Designing a minibinder for a Zn-ribbon OB-fold protein

The target is a Zn-ribbon domain-containing OB-fold protein from Alphaproteobacteria, possibly one domain of a longer chain. Its site combines several strands, neighboring loops and part of a helix.

Target sequence: MADEISISKAPLVYPETEAFWAGTEEGKLLLKVCRDCDEVHFYPRPLCPHCFSEKTEWIESAGRGLIYTFTQTDRAPVFRFPAMVALDEGPILMTAIVDCEPTEIEIGKRVTLAFAPTEGKQQLAVFRIA

Starting binder, 81 residues: QREHMKMLVGASEEEIEEAYDLVMKAYREGKLSKKFLQSPESEGLAAAILLAKAAGEAIHVSPEGTYRLRFVNGELVLEKL

Modelled complex:
């Protein structure tokens, strides 16, 4: 009951996100970094959204961040606590906080990466309060 | 981030577009600042709208404010707490 695992639908996978989703199967959260302007971005793009450079590389997130926003309700269709998490690498990721009670969640809490199953082979990056 | 929103809240592409339209409507009605709209908080609010639609009510917490979201007779009521 307290640790009910939510199962989401499989993602639509595009050529530019293929490596990202493959990474989730291996328990990795991949981000893109631009080697011309040094900005890390999410959602993955073939060109840097800041300077349009083609010199983008995949990096593995350390999986650490802070709660930036969250939502809660009495009844949720998939996840109880959808949230935006500000990753230490810079991007703010839409995700969910799992394995917690409502009284534990507040903006600015440290969180660490975990993965939830989907109906496909891919996993969904989610976060636990550290 | 739309793909993540679909996976997190179980929403269709159409429902997500409607949620973003409601965020814009709230901004035009003076309920949200321009800073909020231009920030990642607006994406979080769109997800909150979808939850409120499914559940009737949701609480959304952001750096710019805490909001109660309700759907009353099919209309979004957004209240800053």
């Amino acid at each position: 009951m307290a640790d009910e695992i939510s199962i989401s639908k499989a993602p639509l996978v595009y050529p530019e996100t293929e490596a990202f989703w493959a990474g989730t199967e291996e328990g990795k959260l991949l981000l893109k970094v631009c080697r011309d302007c040094d900005e890390v971005h999410f959602y993955p793009r073939p060109l840097c959204p800041h300077c349009f450079s083609e010199k983008t590389e995949w990096i593995e997130s350390a999986g650490r961040g802070l709660i930036y926003t969250f939502t809660q309700t009495d009844r949720a269709p998939v996840f109880r606590f959808p949230a935006m998490v500000a990753l230490d690498e810079g991007p703010i990721l839409m995700t969910a906080i799992v394995d917690c009670e409502p009284t534990e969640i507040e903006i600015g809490k440290r969180v660490t990466l975990a993965f939830a199953p989907t109906e496909g082979k891919q996993q969904l990056a989610v976060f636990r309060i550290a | 981030q739309r793909e993540h929103m679909k996976m997190l809240v179980g929403a269709s592409e159409e429902e997500i577009e409607e949620a973003y339209d409601l965020v814009m409507k709230a901004y035009r009605e003076g309920k949200l600042s321009k800073k909020f709209l231009q920030s990642p908080e607006s994406e979080g609010l769109a997800a909150a709208i979808l939850l409120a639609k499914a559940a009737g009510e949701a609480i959304h917490v952001s750096p710019e404010g805490t909001y109660r979201l309700r759907f009353v007779n099919g209309e979004l009521v957004l209240e800053k707490l």

The binder's first helix lies against target P11, W21, M94 and L124, its third helix crosses T71 and P82, and its first strand pairs with target F70 and Q72. Every structure and outcome here is computed, not measured. Each trial changes the best design so far, called the reference, and is compared with it.

Problem 1. Binder E57, in the first strand, makes a backbone hydrogen bond to target T73. What does E57H do?

Solution. The modelled interface improves, and E57H enters the reference. Histidine keeps the same bond, while binder H4 gains contact with target Y43. The contacts do not clearly explain the gain.

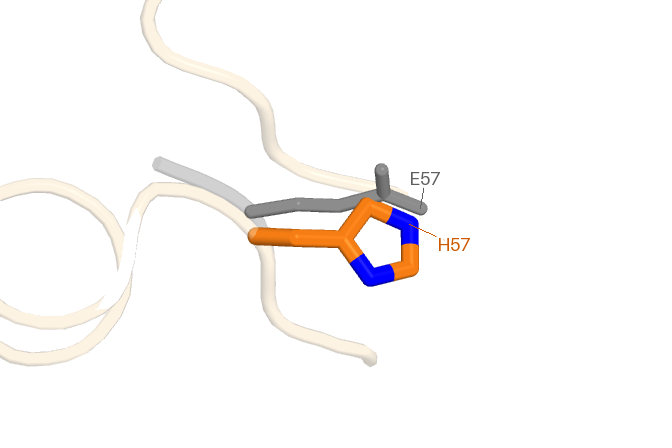
E57H, with no target residue near enough to draw; close-ups show old side chains in gray, new ones in orange and target residues in blue. Each close-up shows one of several predicted models, with close polar atoms joined by dashes; some don't hold up in repeat predictions, and the text doesn't count them.

Problem 2. Binder G44, in the third helix, only grazes target T69, T71, M84 and M94. How does G44D fare?

Solution. It is predicted to impair binding and is dropped. Aspartate hydrogen-bonds to T69 and touches M84, but binder P40 loses target I92, and binder Q1 loses F42 and M94. A side chain here may crowd a close approach that glycine allows.

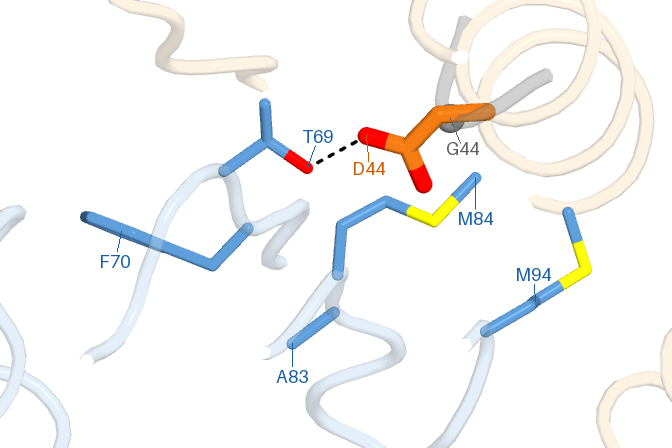
G44D with target T69, F70, A83, M84 and M94.

Problem 3. Binder L8, in the first helix, nestles among target F79, M94, T95, A96 and L124. What follows from L8M?

Solution. Predicted binding holds steady, so leucine stays. Methionine keeps all these neighbors except M94, which binder H4 picks up. This largely nonpolar patch seems to accept either hydrophobic side chain.

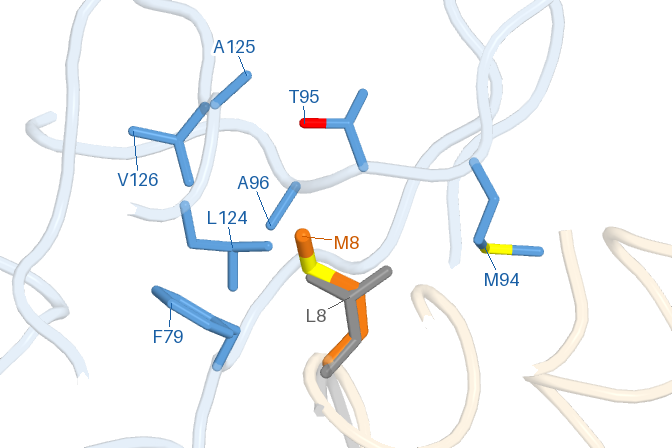
L8M with target F79, M94, T95, A96, L124, A125 and V126.

Problem 4. Binder E41, in the third helix, rests against target Y68. What is the effect of E41D?

Solution. The change is predicted to be harmful and is discarded. Aspartate has the same charge but is one carbon shorter, and it touches T69 instead. Losing the tyrosine contact is a plausible cause.

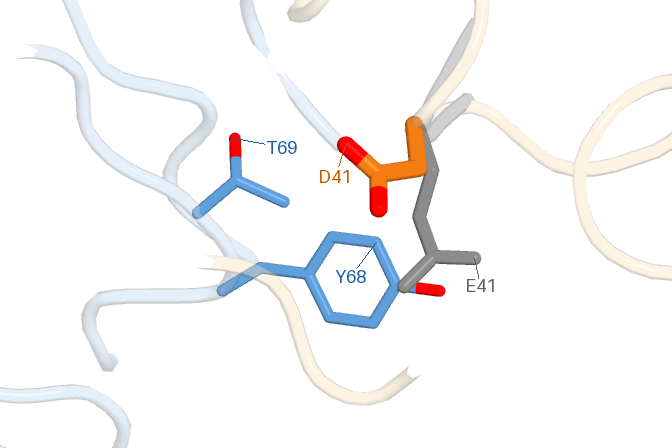
E41D with target Y68 and T69.

Problem 5. Binder L8 still occupies the patch around target F79, A96 and L124. What about L8I?

Solution. L8I is predicted to boost binding and is carried forward. Isoleucine retains leucine's contacts and adds target P82, while binder H4 reaches L124. Branching nearer the backbone probably fits this patch better than either leucine or methionine does.

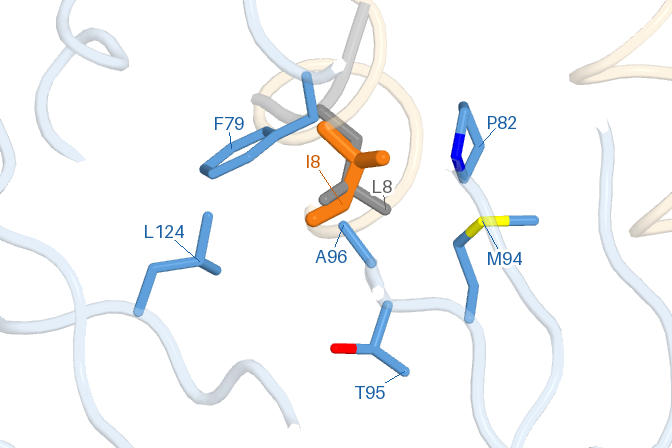
L8I with target F79, P82, M94, T95, A96 and L124.

Problem 6. Binder E3, in the first helix, touches target P11, L12 and Y43 and hydrogen-bonds to the L12 backbone. What does E3Q do?

Solution. It is predicted to be harmless but no help, and E3 remains. Glutamine preserves the hydrogen bond and the contacts with P11 and Y43, suggesting that the negative charge is dispensable.

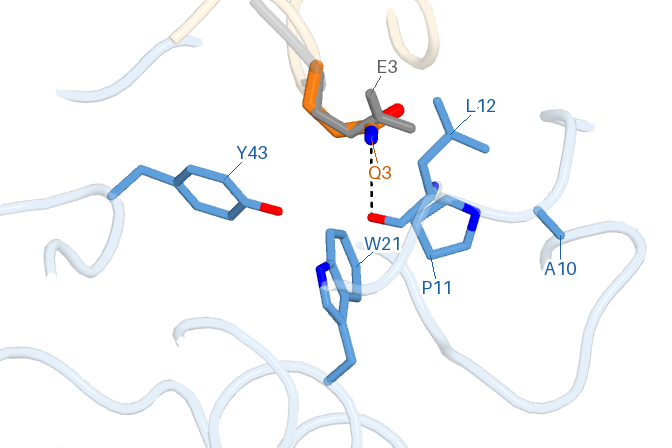
E3Q with target A10, P11, L12, W21 and Y43.

Problem 7. With binder E3 bonded to the backbone of target L12, how does E3M compare?

Solution. The modelled interface is about as good, and the reference stands. Methionine gives up the bond but still lies against P11, L12 and Y43. Nonpolar contact apparently suffices here.

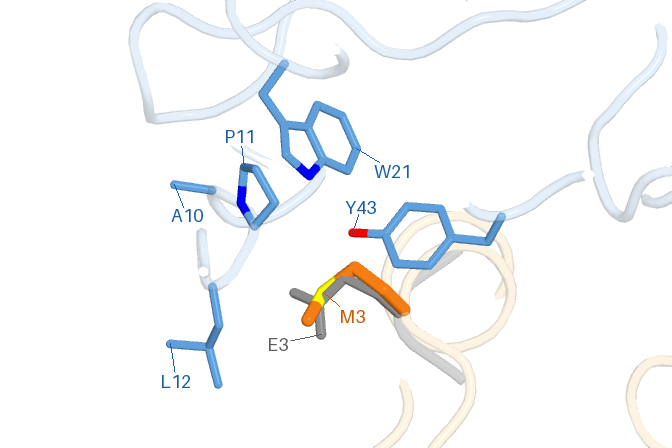
E3M with target A10, P11, L12, W21 and Y43.

Problem 8. Binder A55, in the third helix, touches target T73. What happens with A55L?

Solution. Predicted binding is essentially unchanged, so alanine stays. Leucine also reaches target R75, but other contacts lapse, including binder A54 with P77 and binder E41's hydrogen bond to Y68. Gains and losses may cancel.

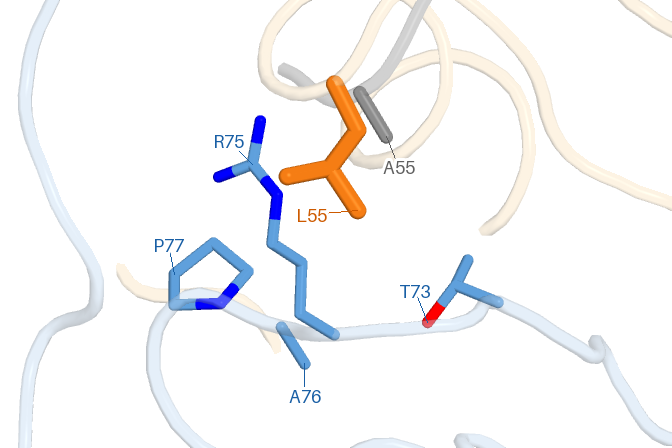
A55L with target T73, R75, A76 and P77.

Problem 9. Binder Q1, at the chain's tip, touches target Y43; M5, in the first helix, meets M94; and P63, in a loop, meets Y68. What does Q1N/M5R/P63V do?

Solution. The combination is predicted to diminish binding sharply and is rejected. No reliable bound arrangement emerges, so new contacts cannot be read. Arginine beside nonpolar M94 or the loss of proline's rigidity could be responsible, but no change is isolated.

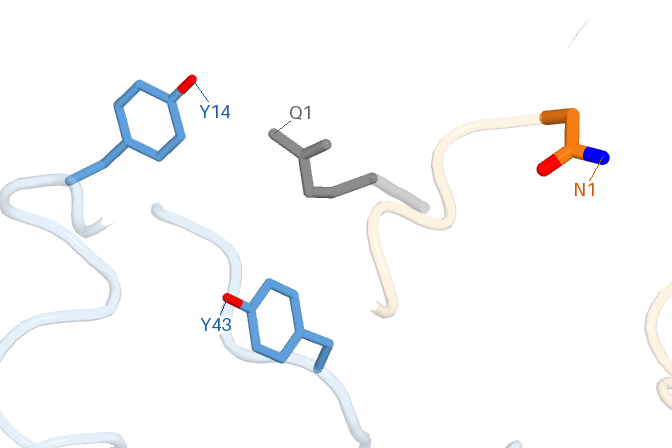
Q1N with target Y14 and Y43, the variant overlaid on the earlier design's pose.

Problem 10. In the binder's third helix, G44 skims the strands around target T69, A48 touches T71, and L51 touches T71, T73 and P82. How does G44H/A48S/L51Q fare?

Solution. The modelled interface deteriorates, and none of these changes is kept. H44 hydrogen-bonds to T69, T71 and the P82 backbone, S48 to T71, and Q51 to the F79 backbone. These bonds may not repay the crowding and the cost of stripping water from polar groups, though blame cannot be assigned to one change.

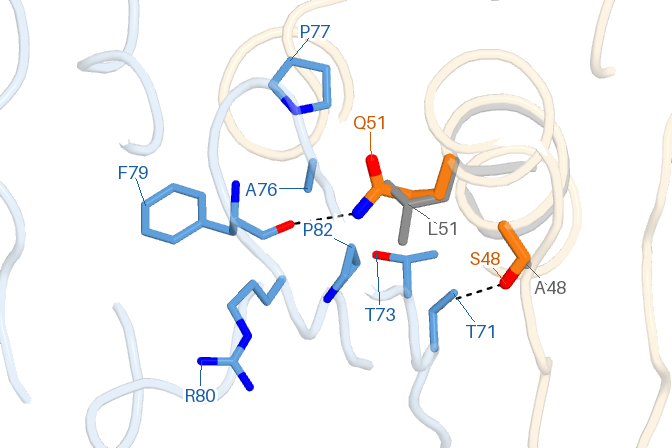
L51Q and A48S with target T71, T73, A76, P77, F79, R80 and P82.

Problem 11. Binder E41 now both leans on target Y68 and hydrogen-bonds to it. What is the effect of E41I?

Solution. It is predicted to be neutral, so glutamate remains. Isoleucine loses the bond but keeps touching Y68, and binder P40 joins it there. Taken with E41D, this suggests that contact with the tyrosine matters more than charge.

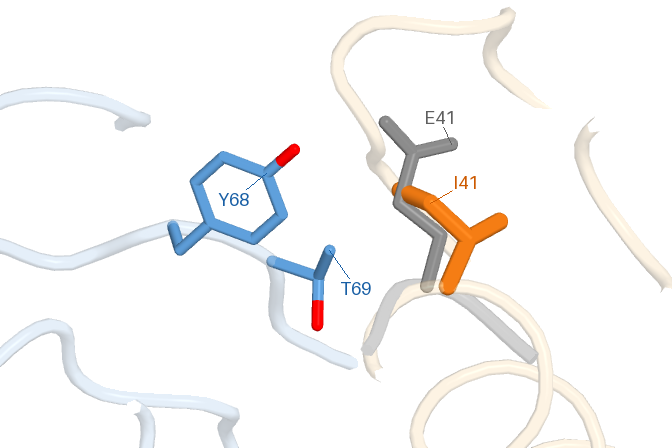
E41I with target Y68 and T69.

Problem 12. Binder E3 still sits beside target P11, L12 and Y43. What about E3L?

Solution. Predicted binding stays about level, and the change is not adopted. Leucine touches P11 and Y43 but loses L12 and the hydrogen bond. Every residue tried here keeps P11 and Y43, which may explain the tolerance.

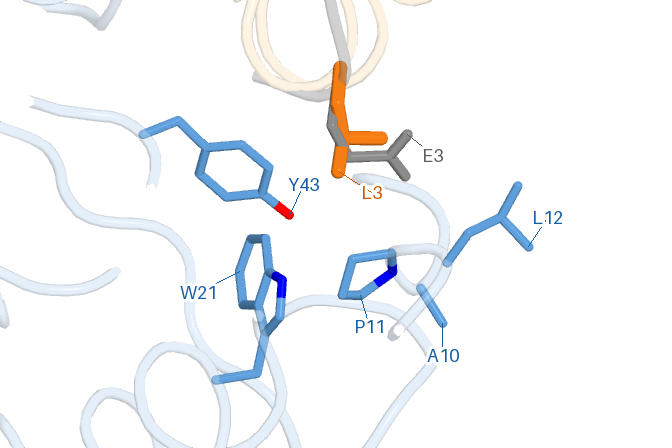
E3L with target A10, P11, L12, W21 and Y43.

Problem 13. Binder Q1 touches target Y43. M7, in the first helix, contacts P11, W21, T118 and L124, with a backbone hydrogen bond to S8. L45, in the third helix, has no lasting target contact. What does Q1M/M7L/L45A do?

Solution. The set is predicted to improve binding, and all three changes join the reference. L7 trades T118 for K9 and keeps the rest, M1 merely brushes Y43 and R45, and A45 still makes no stable contact. Less flexible leucine may suit the nonpolar surface by W21, but the credit belongs to the set.

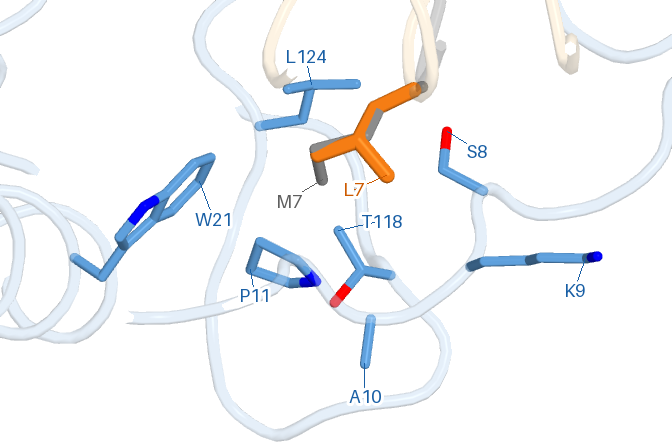
M7L with target S8, K9, A10, P11, W21, T118 and L124.

Problem 14. Binder A47, in the third helix, sits against target M94. What follows from A47L?

Solution. The change is predicted to diminish binding, and alanine is retained. Leucine adds target P82, but binder H4 shifts toward F20 and W21, losing L124 and a hydrogen bond to the M94 backbone. The extra bulk may disturb the first helix's seating.

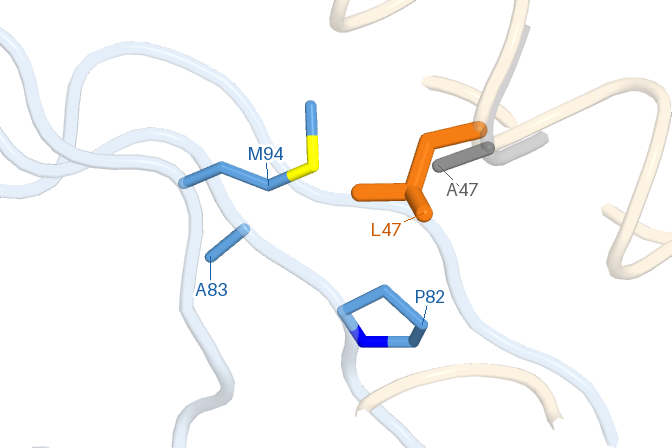
A47L with target P82, A83 and M94.

Problem 15. Binder S62, in the first strand, touches target T69. How does S62E fare?

Solution. It is predicted to be very harmful and is discarded. The complex cannot be modelled with confidence, so contacts offer no explanation. A longer, charged side chain might not fit beside the paired strands.

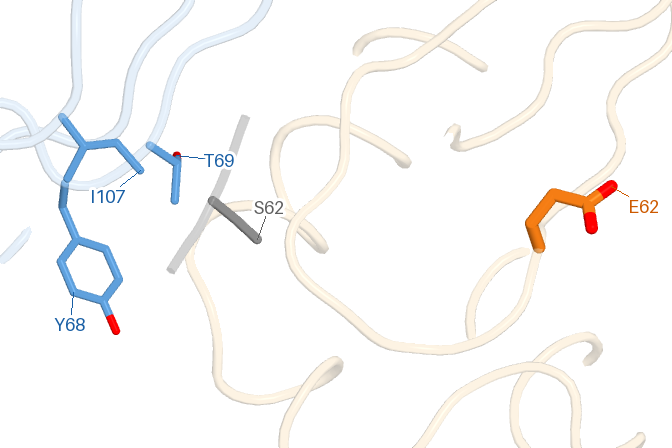
S62E with target Y68, T69 and I107, the variant overlaid on the earlier design's pose.

Problem 16. Binder M1 makes only glancing contact with target Y43 and R45. What does M1N do?

Solution. The modelled interface is much the same, and methionine stays. Asparagine engages those residues just as lightly. This hints that Q1N was not the main problem in trial 9, although the surrounding design differs.

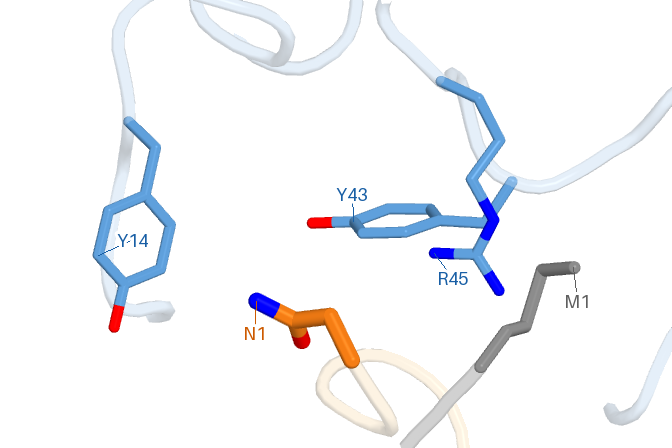
M1N with target Y14, Y43 and R45, the old binder overlaid on the new pose.

Problem 17. Binder A48, in the third helix, rests on target T71. What happens with A48L?

Solution. The modelled interface deteriorates severely, so A48 is kept. Leucine still touches T71, but binder I8 loses P82, E43 loses M84, and H57 loses its backbone bond to T73. The larger side chain probably wedges the helix away from the target.

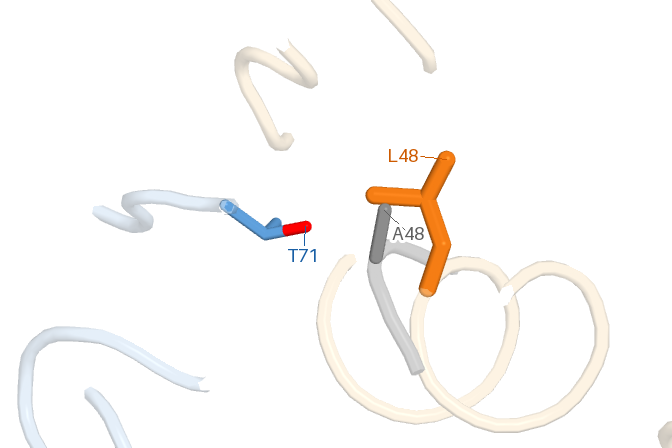
A48L with target T71.

The best design overall comes from trial 13 and carries Q1M/M7L/L8I/L45A/E57H. It is predicted to bind far better than the start, with a confidently modelled interface.

Final sequence: MREHMKLIVGASEEEIEEAYDLVMKAYREGKLSKKFLQSPESEGAAAAILLAKAAGHAIHVSPEGTYRLRFVNGELVLEKL

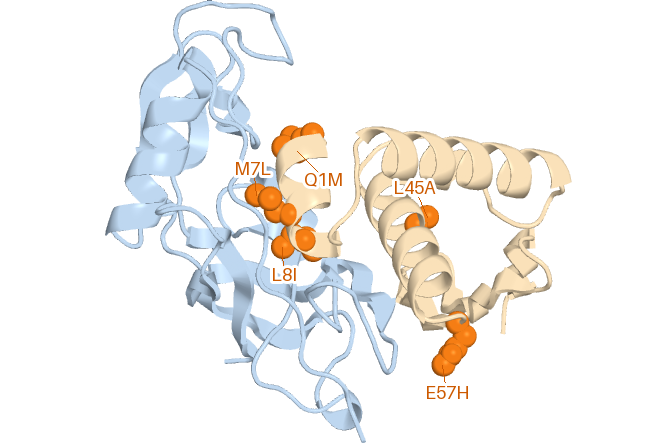
The final complex, with the target pale blue, the binder pale orange and side chains that differ from the start as orange spheres.

The predictions favor a binder whose first helix supplies hydrophobic side chains: isoleucine at 8 among target F79, P82, A96 and L124, leucine or methionine at 7 by P11 and W21, and the original M5 on M94. Binder positions 1, 3 and 55 look tolerant. In the third helix, they favor small G44, A47 and A48 facing the target's strands, L51 by T71 and P82, and a residue at 41 that touches Y68, such as glutamate or isoleucine.

The favored strand carries histidine at 57, keeps backbone bonds from binder 57, 59 and 61 to target T73, Q72 and F70, and leaves serine at 62. The models argue against bulk at 44, 47 or 48, aspartate at 41, glutamate at 62, and adding hydrogen bonds at the expense of a close fit.